Biochemist: The target is the insertion element IS402-like domain-containing protein from Deinococcus: MPAPHIYHLQDQQWDHMLLGIPRLAVKDRRVFEAILHVLSTALPWDDLPEDFGITSRTAWNRYQKWQREGLWEDVLSGFLGSCDATEQQLWLRRLQEAALQRTHKYGTRKRPLLAEH

The starting minibinder is: SSSSSARVAARITLAAILAAQRATARVEERERRGDDGDDDEEERERRPLDYHHRYLQYLRSLSQ

Co-folded model of the target and the binder:
Amino acid sequence: MPAPHIYHLQDQQWDHMLLGIPRLAVKDRRVFEAILHVLSTALPWDDLPEDFGITSRTAWNRYQKWQREGLWEDVLSGFLGSCDATEQQLWLRRLQEAALQRTHKYGTRKRPLLAEH
Amino acid sequence: SSSSSARVAARITLAAILAAQRATARVEERERRGDDGDDDEEERERRPLDYHHRYLQYLRSLSQ
């Protein structure tokens, strides 16, 4: 099956985000790209492409931490602020569609299918 | 710059995205946290198969 296109930040975009978000660390670039990929494609976390060089557990853990701390809002807003107006609108549509799909997925799921023996 | 109407619309859309993401993240945390406690032992080998199956079912759901 064809993999969704993987987006890599331009250096200028990442630098813009770092300047605007003091709690964001230089080493978090690949983790952010991985999180963005999942949230914009609605892929399961465990299907994260190896191309990012991090495990799905690492990406998921960091996303959960950022959500608990309220940092994810700043990080996503910073990324969108690094985009021009046209690219920003494309990302907003992409993220909105994926968020709806992910919401429907979890609205019906109760527990893992293979939790038994 | 662009019109302030376009900026307001983008902010409203972003707020909706963030709210949906936060809600789903809370559900994921509760379900994954239980599974996370089981990762230390030998019984974790079945998870790769589960994820592949879930991914294929997800792709089929997108095609309706």

Structural biologist: All structures and binding effects here are computed, not measured.

Biochemist: What does Glu28→Lys, in the binder's first helix, do?

Structural biologist: It ranks far lower. Glu28 forms a salt bridge with target Arg102 and hydrogen bonds to Trp45 and Tyr106. With lysine, the binder cannot be placed reliably, probably because a positive charge is unwelcome beside that arginine.

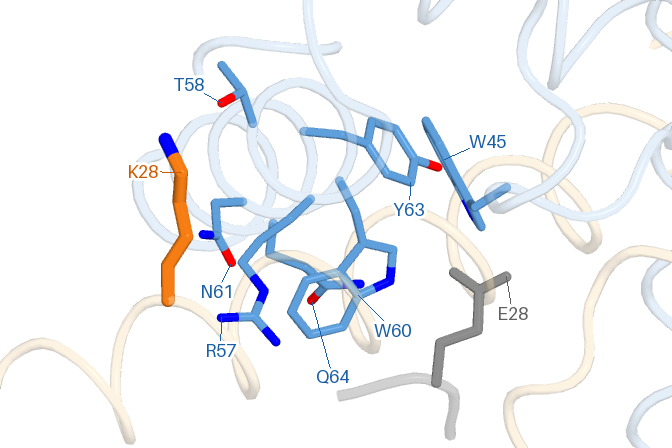
Glu28→Lys is overlaid on the earlier pose near target Trp45 and Trp60, with the old side chain gray, the new orange and target residues blue. Only one of the repeated predictions is pictured each time, with dashes for its possible hydrogen bonds; the text goes by what most predictions agree on, which may be fewer bonds.

Biochemist: What about Ala25→Leu and Glu29→Thr, with Leu62→Ala in the second helix?

Structural biologist: The predicted effect is negative. Leu25 reaches target Trp60 but lacks alanine's backbone hydrogen bond to Gln64. Thr29 bonds to Gln64 instead of pairing with target Arg68, while position 62 stays out of steady contact. The binder shifts, and its Glu28 loses target Trp45. No single edit can be blamed.

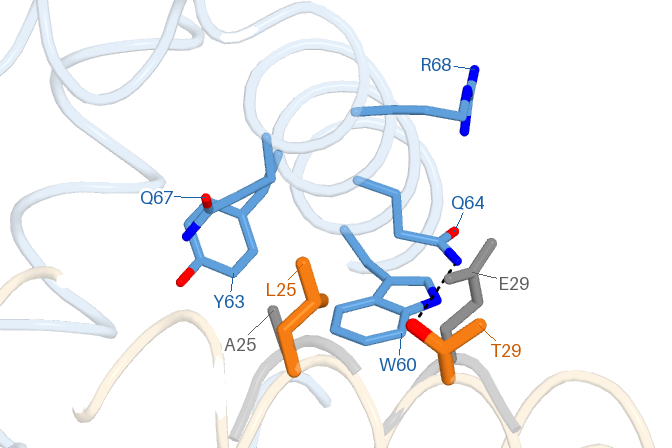
Ala25→Leu and Glu29→Thr are shown with target Trp60, Gln64 and Arg68.

Biochemist: And Ser63→Ala, near the binder's end?

Structural biologist: The ranking is essentially unchanged, so the parent sequence stays. The pose moves, but neither residue holds a contact with the target.

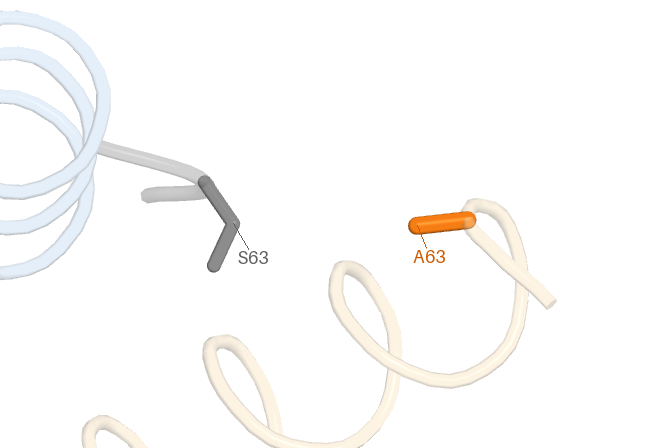
Ser63→Ala is shown with the old binder overlaid on the new pose and no target residue nearby.

Biochemist: How do Leu14→Phe and Ile17→Leu fare in the first helix?

Structural biologist: They rank much lower, with no dependable pose. In the parent sequence, Leu14 lies against target Leu76, Ser77, Leu80 and Leu92, and Ile17 against Leu92, Leu95 and Gln96. Both replacements are hydrophobic, which suggests that shape matters at one or both positions.

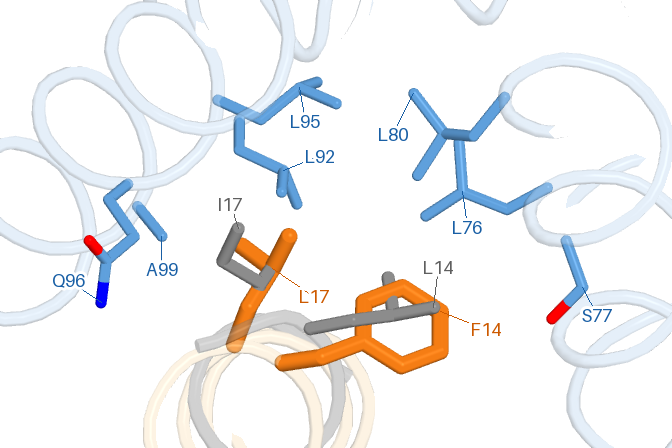
Leu14→Phe and Ile17→Leu appear beside target Leu76, Leu80, Leu92 and Leu95.

Biochemist: What follows from Ala25→Glu with Glu29→Leu?

Structural biologist: This step ranks lower. Glu25 meets target Trp60, Tyr63 and Gln67, as leucine did, and Leu29 trades the Arg68 salt bridge for contact with Gln64. The binder shifts, separating its Leu18 from target Leu76 and its Glu28 from Trp45. A larger residue at 25 may displace the helix.

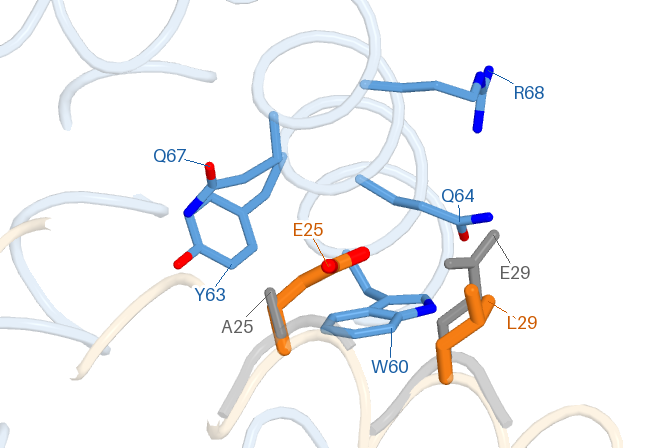
Ala25→Glu and Glu29→Leu are drawn with target Trp60, Tyr63 and Gln64.

Biochemist: And Ile17→Gln, Arg22→Val and Asp39→Pro together?

Structural biologist: Their predicted effect is negative, and the binder sits differently. Pro39, in the second helix, rests against target Trp45, Arg57 and Trp60, replacing a salt bridge to Arg57. Polar Gln17 leaves the target's leucine patch, and Val22 cannot keep arginine's pairing with target Glu73. Those losses plausibly outweigh the new packing.

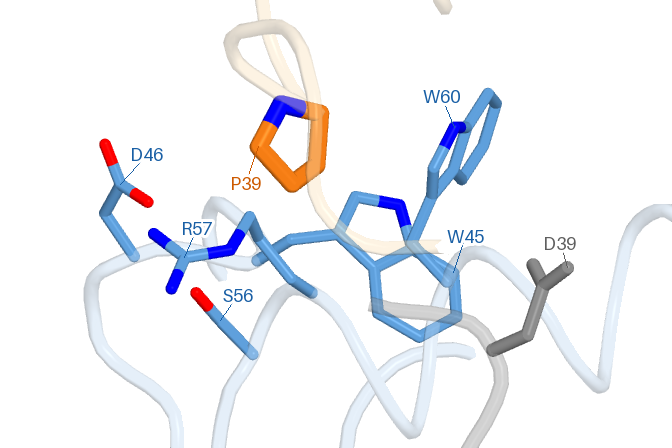
Asp39→Pro is shown near target Trp45, Arg57 and Trp60, with the old binder overlaid on the new pose.

Biochemist: What does Asp50→Gln do in the second helix?

Structural biologist: It ranks about level and is not kept. Although the pose shifts, neither side chain engages the target consistently.

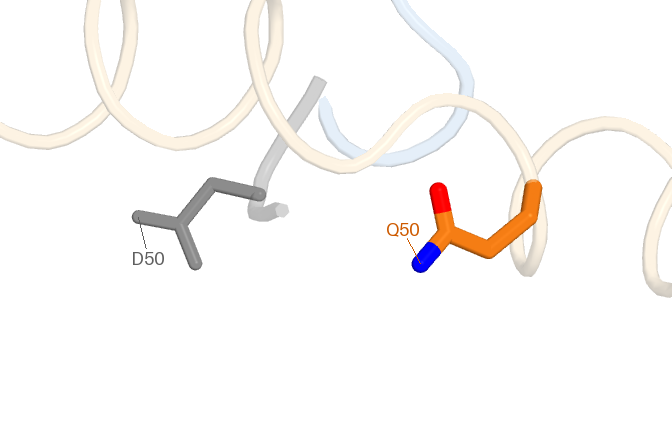
Asp50→Gln appears with the old binder laid onto the new pose and no target residue in range.

Biochemist: How about Ala25→Leu with Arg32→Tyr, further along the first helix?

Structural biologist: The pair ranks lower. Arg32 pairs with target Asp46 but lies near the like-charged Arg57. Tyr32 nestles among Trp45, Asp46, Ser56, Arg57 and Trp60, adding hydrogen bonds, and Leu25 again reaches Trp60. Yet binder Glu28 loses its hydrogen bonds to target Trp45 and Tyr106, and binder Leu18 loses Leu76. Local gains seem not to repay disruption elsewhere.

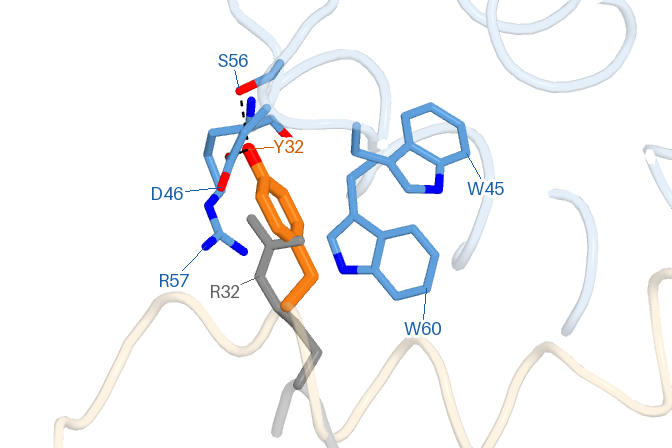
Arg32→Tyr is shown among target Trp45, Asp46, Ser56, Arg57 and Trp60.

Biochemist: What happens with Thr24→Ile, Glu29→Ile and Asp39→Glu?

Structural biologist: The design ranks higher and becomes the parent sequence. Where Thr24 touches only target Tyr106, Ile24 also reaches Arg102 and Thr103. Ile29 gives up the Arg68 salt bridge to lie against target Trp60 and Gln64, and Glu39 lets go of Arg57. The pose shifts, bringing binder Leu49 onto target Tyr106 and Gly107 while loosening contact with the leucine patch. Added nonpolar packing may explain the gain, though no edit is isolated.

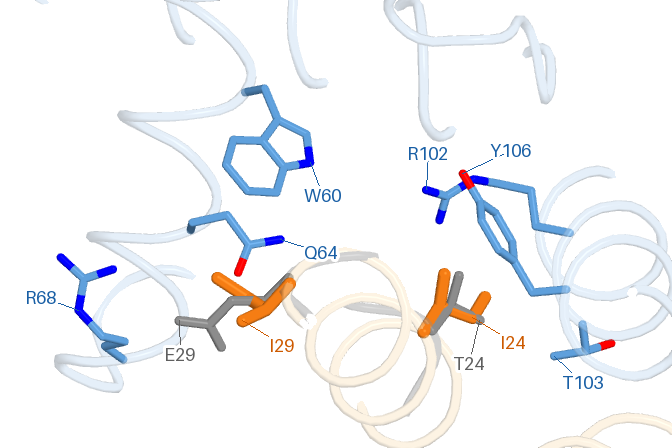
Thr24→Ile and Glu29→Ile appear with target Trp60, Gln64, Arg102 and Tyr106.

Biochemist: Next, what of Leu18→Met, Leu49→Gly and Arg60→Glu?

Structural biologist: The predicted effect is strongly negative. Met18 keeps leucine's contacts with target Glu73 and Leu76. In the second helix, however, Gly49 has no side chain to cover target Tyr106 and Gly107, and Glu60 loses arginine's salt bridge to Glu97 and contact with Leu100. These two edits look the likelier causes.

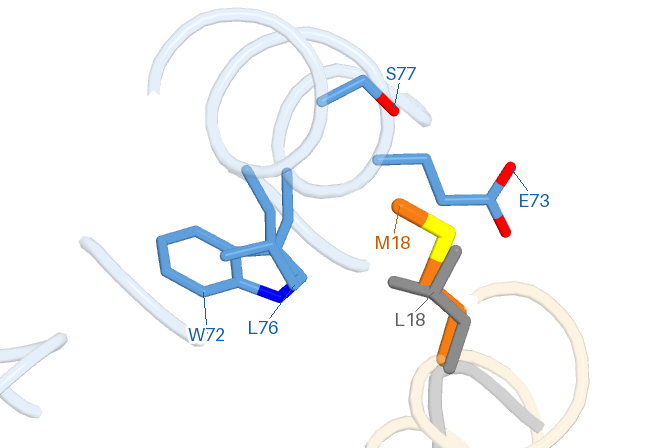
Leu18→Met is drawn beside target Trp72, Glu73, Leu76 and Ser77.

Biochemist: And Thr13→Leu alone, early in the first helix?

Structural biologist: It ranks higher and is carried forward. Both residues lean on target Gln96, but leucine offers more nonpolar surface and may fit better. Binder Leu14 also regains target Leu76, and binder Ser63 gains a hydrogen bond to Arg93.

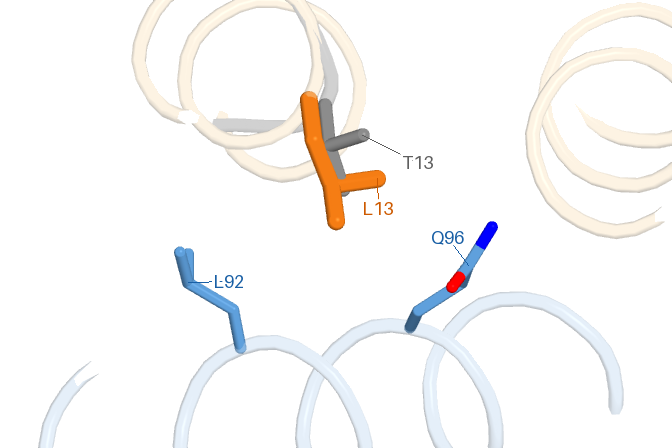
Thr13→Leu is shown with target Leu92 and Gln96.

Biochemist: What does Arg22→Ala do, midway along that helix?

Structural biologist: It ranks below the parent sequence. The salt bridge to target Glu73 disappears, and alanine only grazes Gln67. Binder His53 also loses hydrogen bonds to target Leu100 and Thr103. With the earlier Val22 variant, this suggests that the charge pair helps seat the binder.

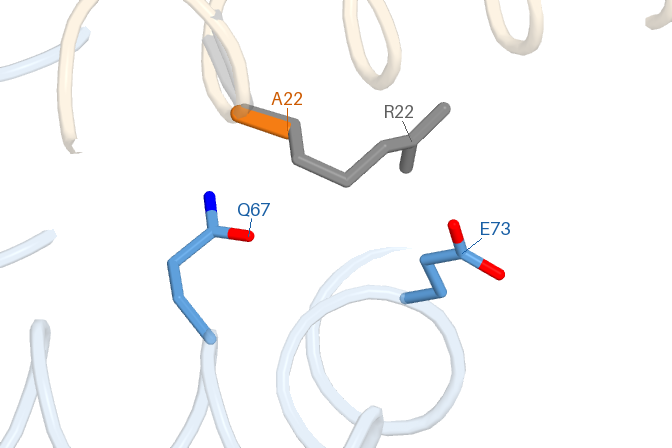
Arg22→Ala appears near target Gln67 and Glu73.

Biochemist: How do Ile17→Val, Gln21→Asp and Arg46→Tyr turn out?

Structural biologist: They rank far lower, and no trustworthy pose emerges. In the parent sequence, Ile17 sits on the leucine patch, Gln21 hydrogen bonds to target Trp72, and Arg46, in the second helix, touches target Gly107 and Lys110. Valine might underfill the patch, or the shorter, charged aspartate might miss Trp72, but the causes cannot be separated.

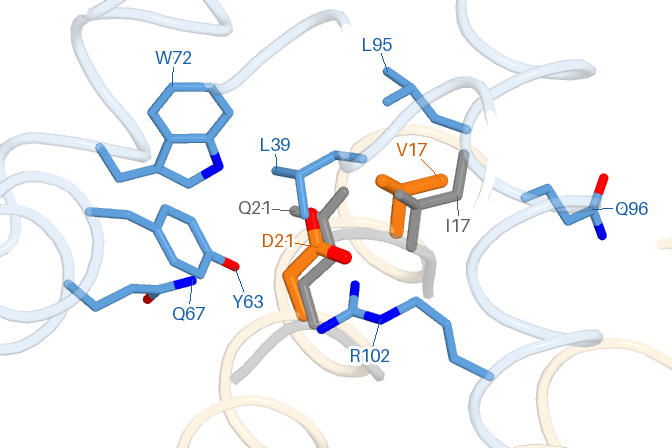
Gln21→Asp and Ile17→Val are drawn with target Trp72, Leu95 and Gln96.

Biochemist: What about Glu31→Ile in the first helix and Glu42→Leu in the second?

Structural biologist: The predicted effect is positive, and both join the parent sequence. Ile31 gives up a salt bridge to target Arg109 but stays against Tyr106, whose ring may suit a nonpolar neighbour. Position 42 goes from brushing target Lys110 to no lasting contact. Elsewhere, binder Leu49 gains target Thr103 and binder Asp50 bonds to the backbone of Thr108, so the benefit could be partly indirect.

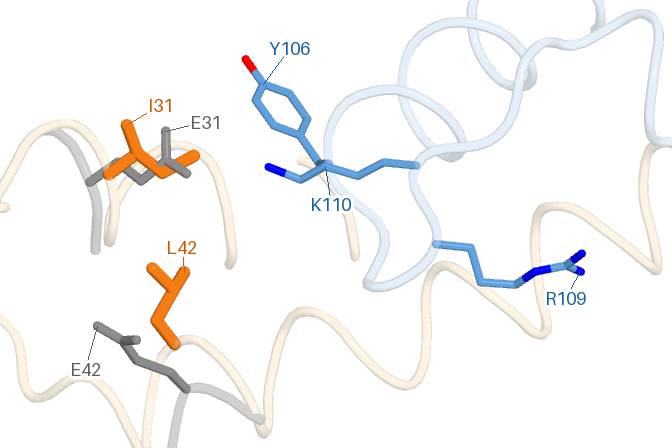
Glu31→Ile and Glu42→Leu are shown with target Tyr106, Arg109 and Lys110.

Biochemist: And Arg32→Met?

Structural biologist: The predicted effect is neutral, so arginine stays. Methionine keeps the contact with target Trp60 and removes the positive charge near Arg57, which suggests that this repulsion costs little.

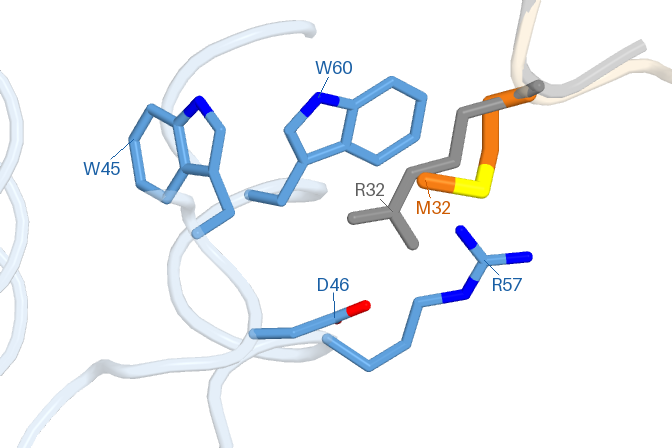
Arg32→Met appears beside target Trp45, Asp46, Arg57 and Trp60.

Biochemist: What does Asp50→Tyr do?

Structural biologist: It ranks about the same and is not adopted. Aspartate's hydrogen bonds to target Thr108 give way to tyrosine packing against Arg111 and Pro112, apparently an even trade.

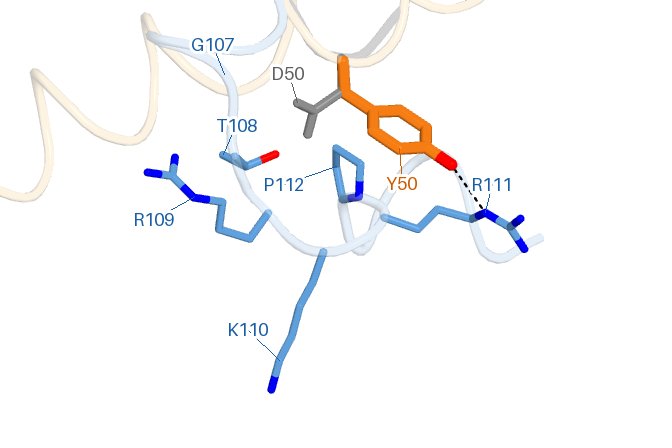
Asp50→Tyr is drawn with target Thr108, Arg111 and Pro112.

Biochemist: Which design is best overall?

Structural biologist: The one carrying Thr13→Leu, Thr24→Ile, Glu29→Ile, Glu31→Ile, Asp39→Glu and Glu42→Leu. It ranks far higher than the start, with a confidently predicted interface: SSSSSARVAARILLAAILAAQRAIARVEIRIRRGDDGDEDELERERRPLDYHHRYLQYLRSLSQ

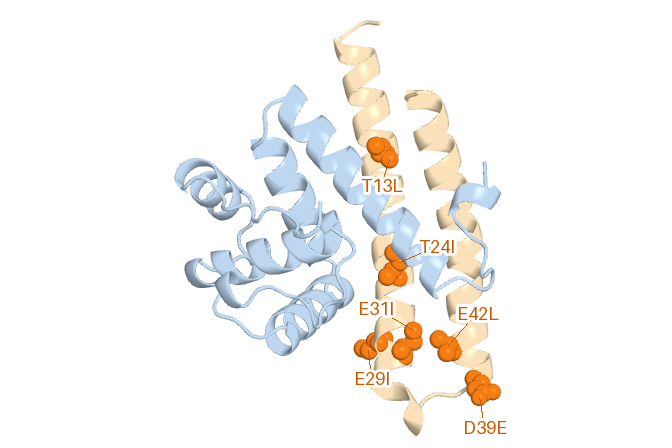
The whole final complex shows the target in pale blue, the binder in pale orange and the changed side chains as orange spheres.

Biochemist: So what does this target want from a binder?

Structural biologist: The predictions favor a largely aliphatic face on the first helix: Leu14, Ile17 and Leu18 on the target's leucine patch, Leu13 on Gln96, Ile24 and Ile31 around Tyr106, and Ile29 against Trp60. Among these belong specific polar partners: Gln21 for target Trp72, Arg22 for Glu73, and Glu28 for Arg102 and Trp45. On the second helix, they favor Leu49, His53 and Leu56 covering the target between Ala99 and Gly107, with Arg60 opposite Glu97. Binder positions 32, 50 and 63 tolerate the replacements tried.

The predictions disfavor reversing the charge at binder position 28 or removing it at 22. Judging only from combined edits, they also disfavor enlarging Ala25, reshaping Leu14, Ile17 or Gln21, and giving up Leu49 and Arg60. Extra contacts alone do not ensure a higher rank, especially when they come at the expense of Glu28's bonds to target Trp45 and Tyr106.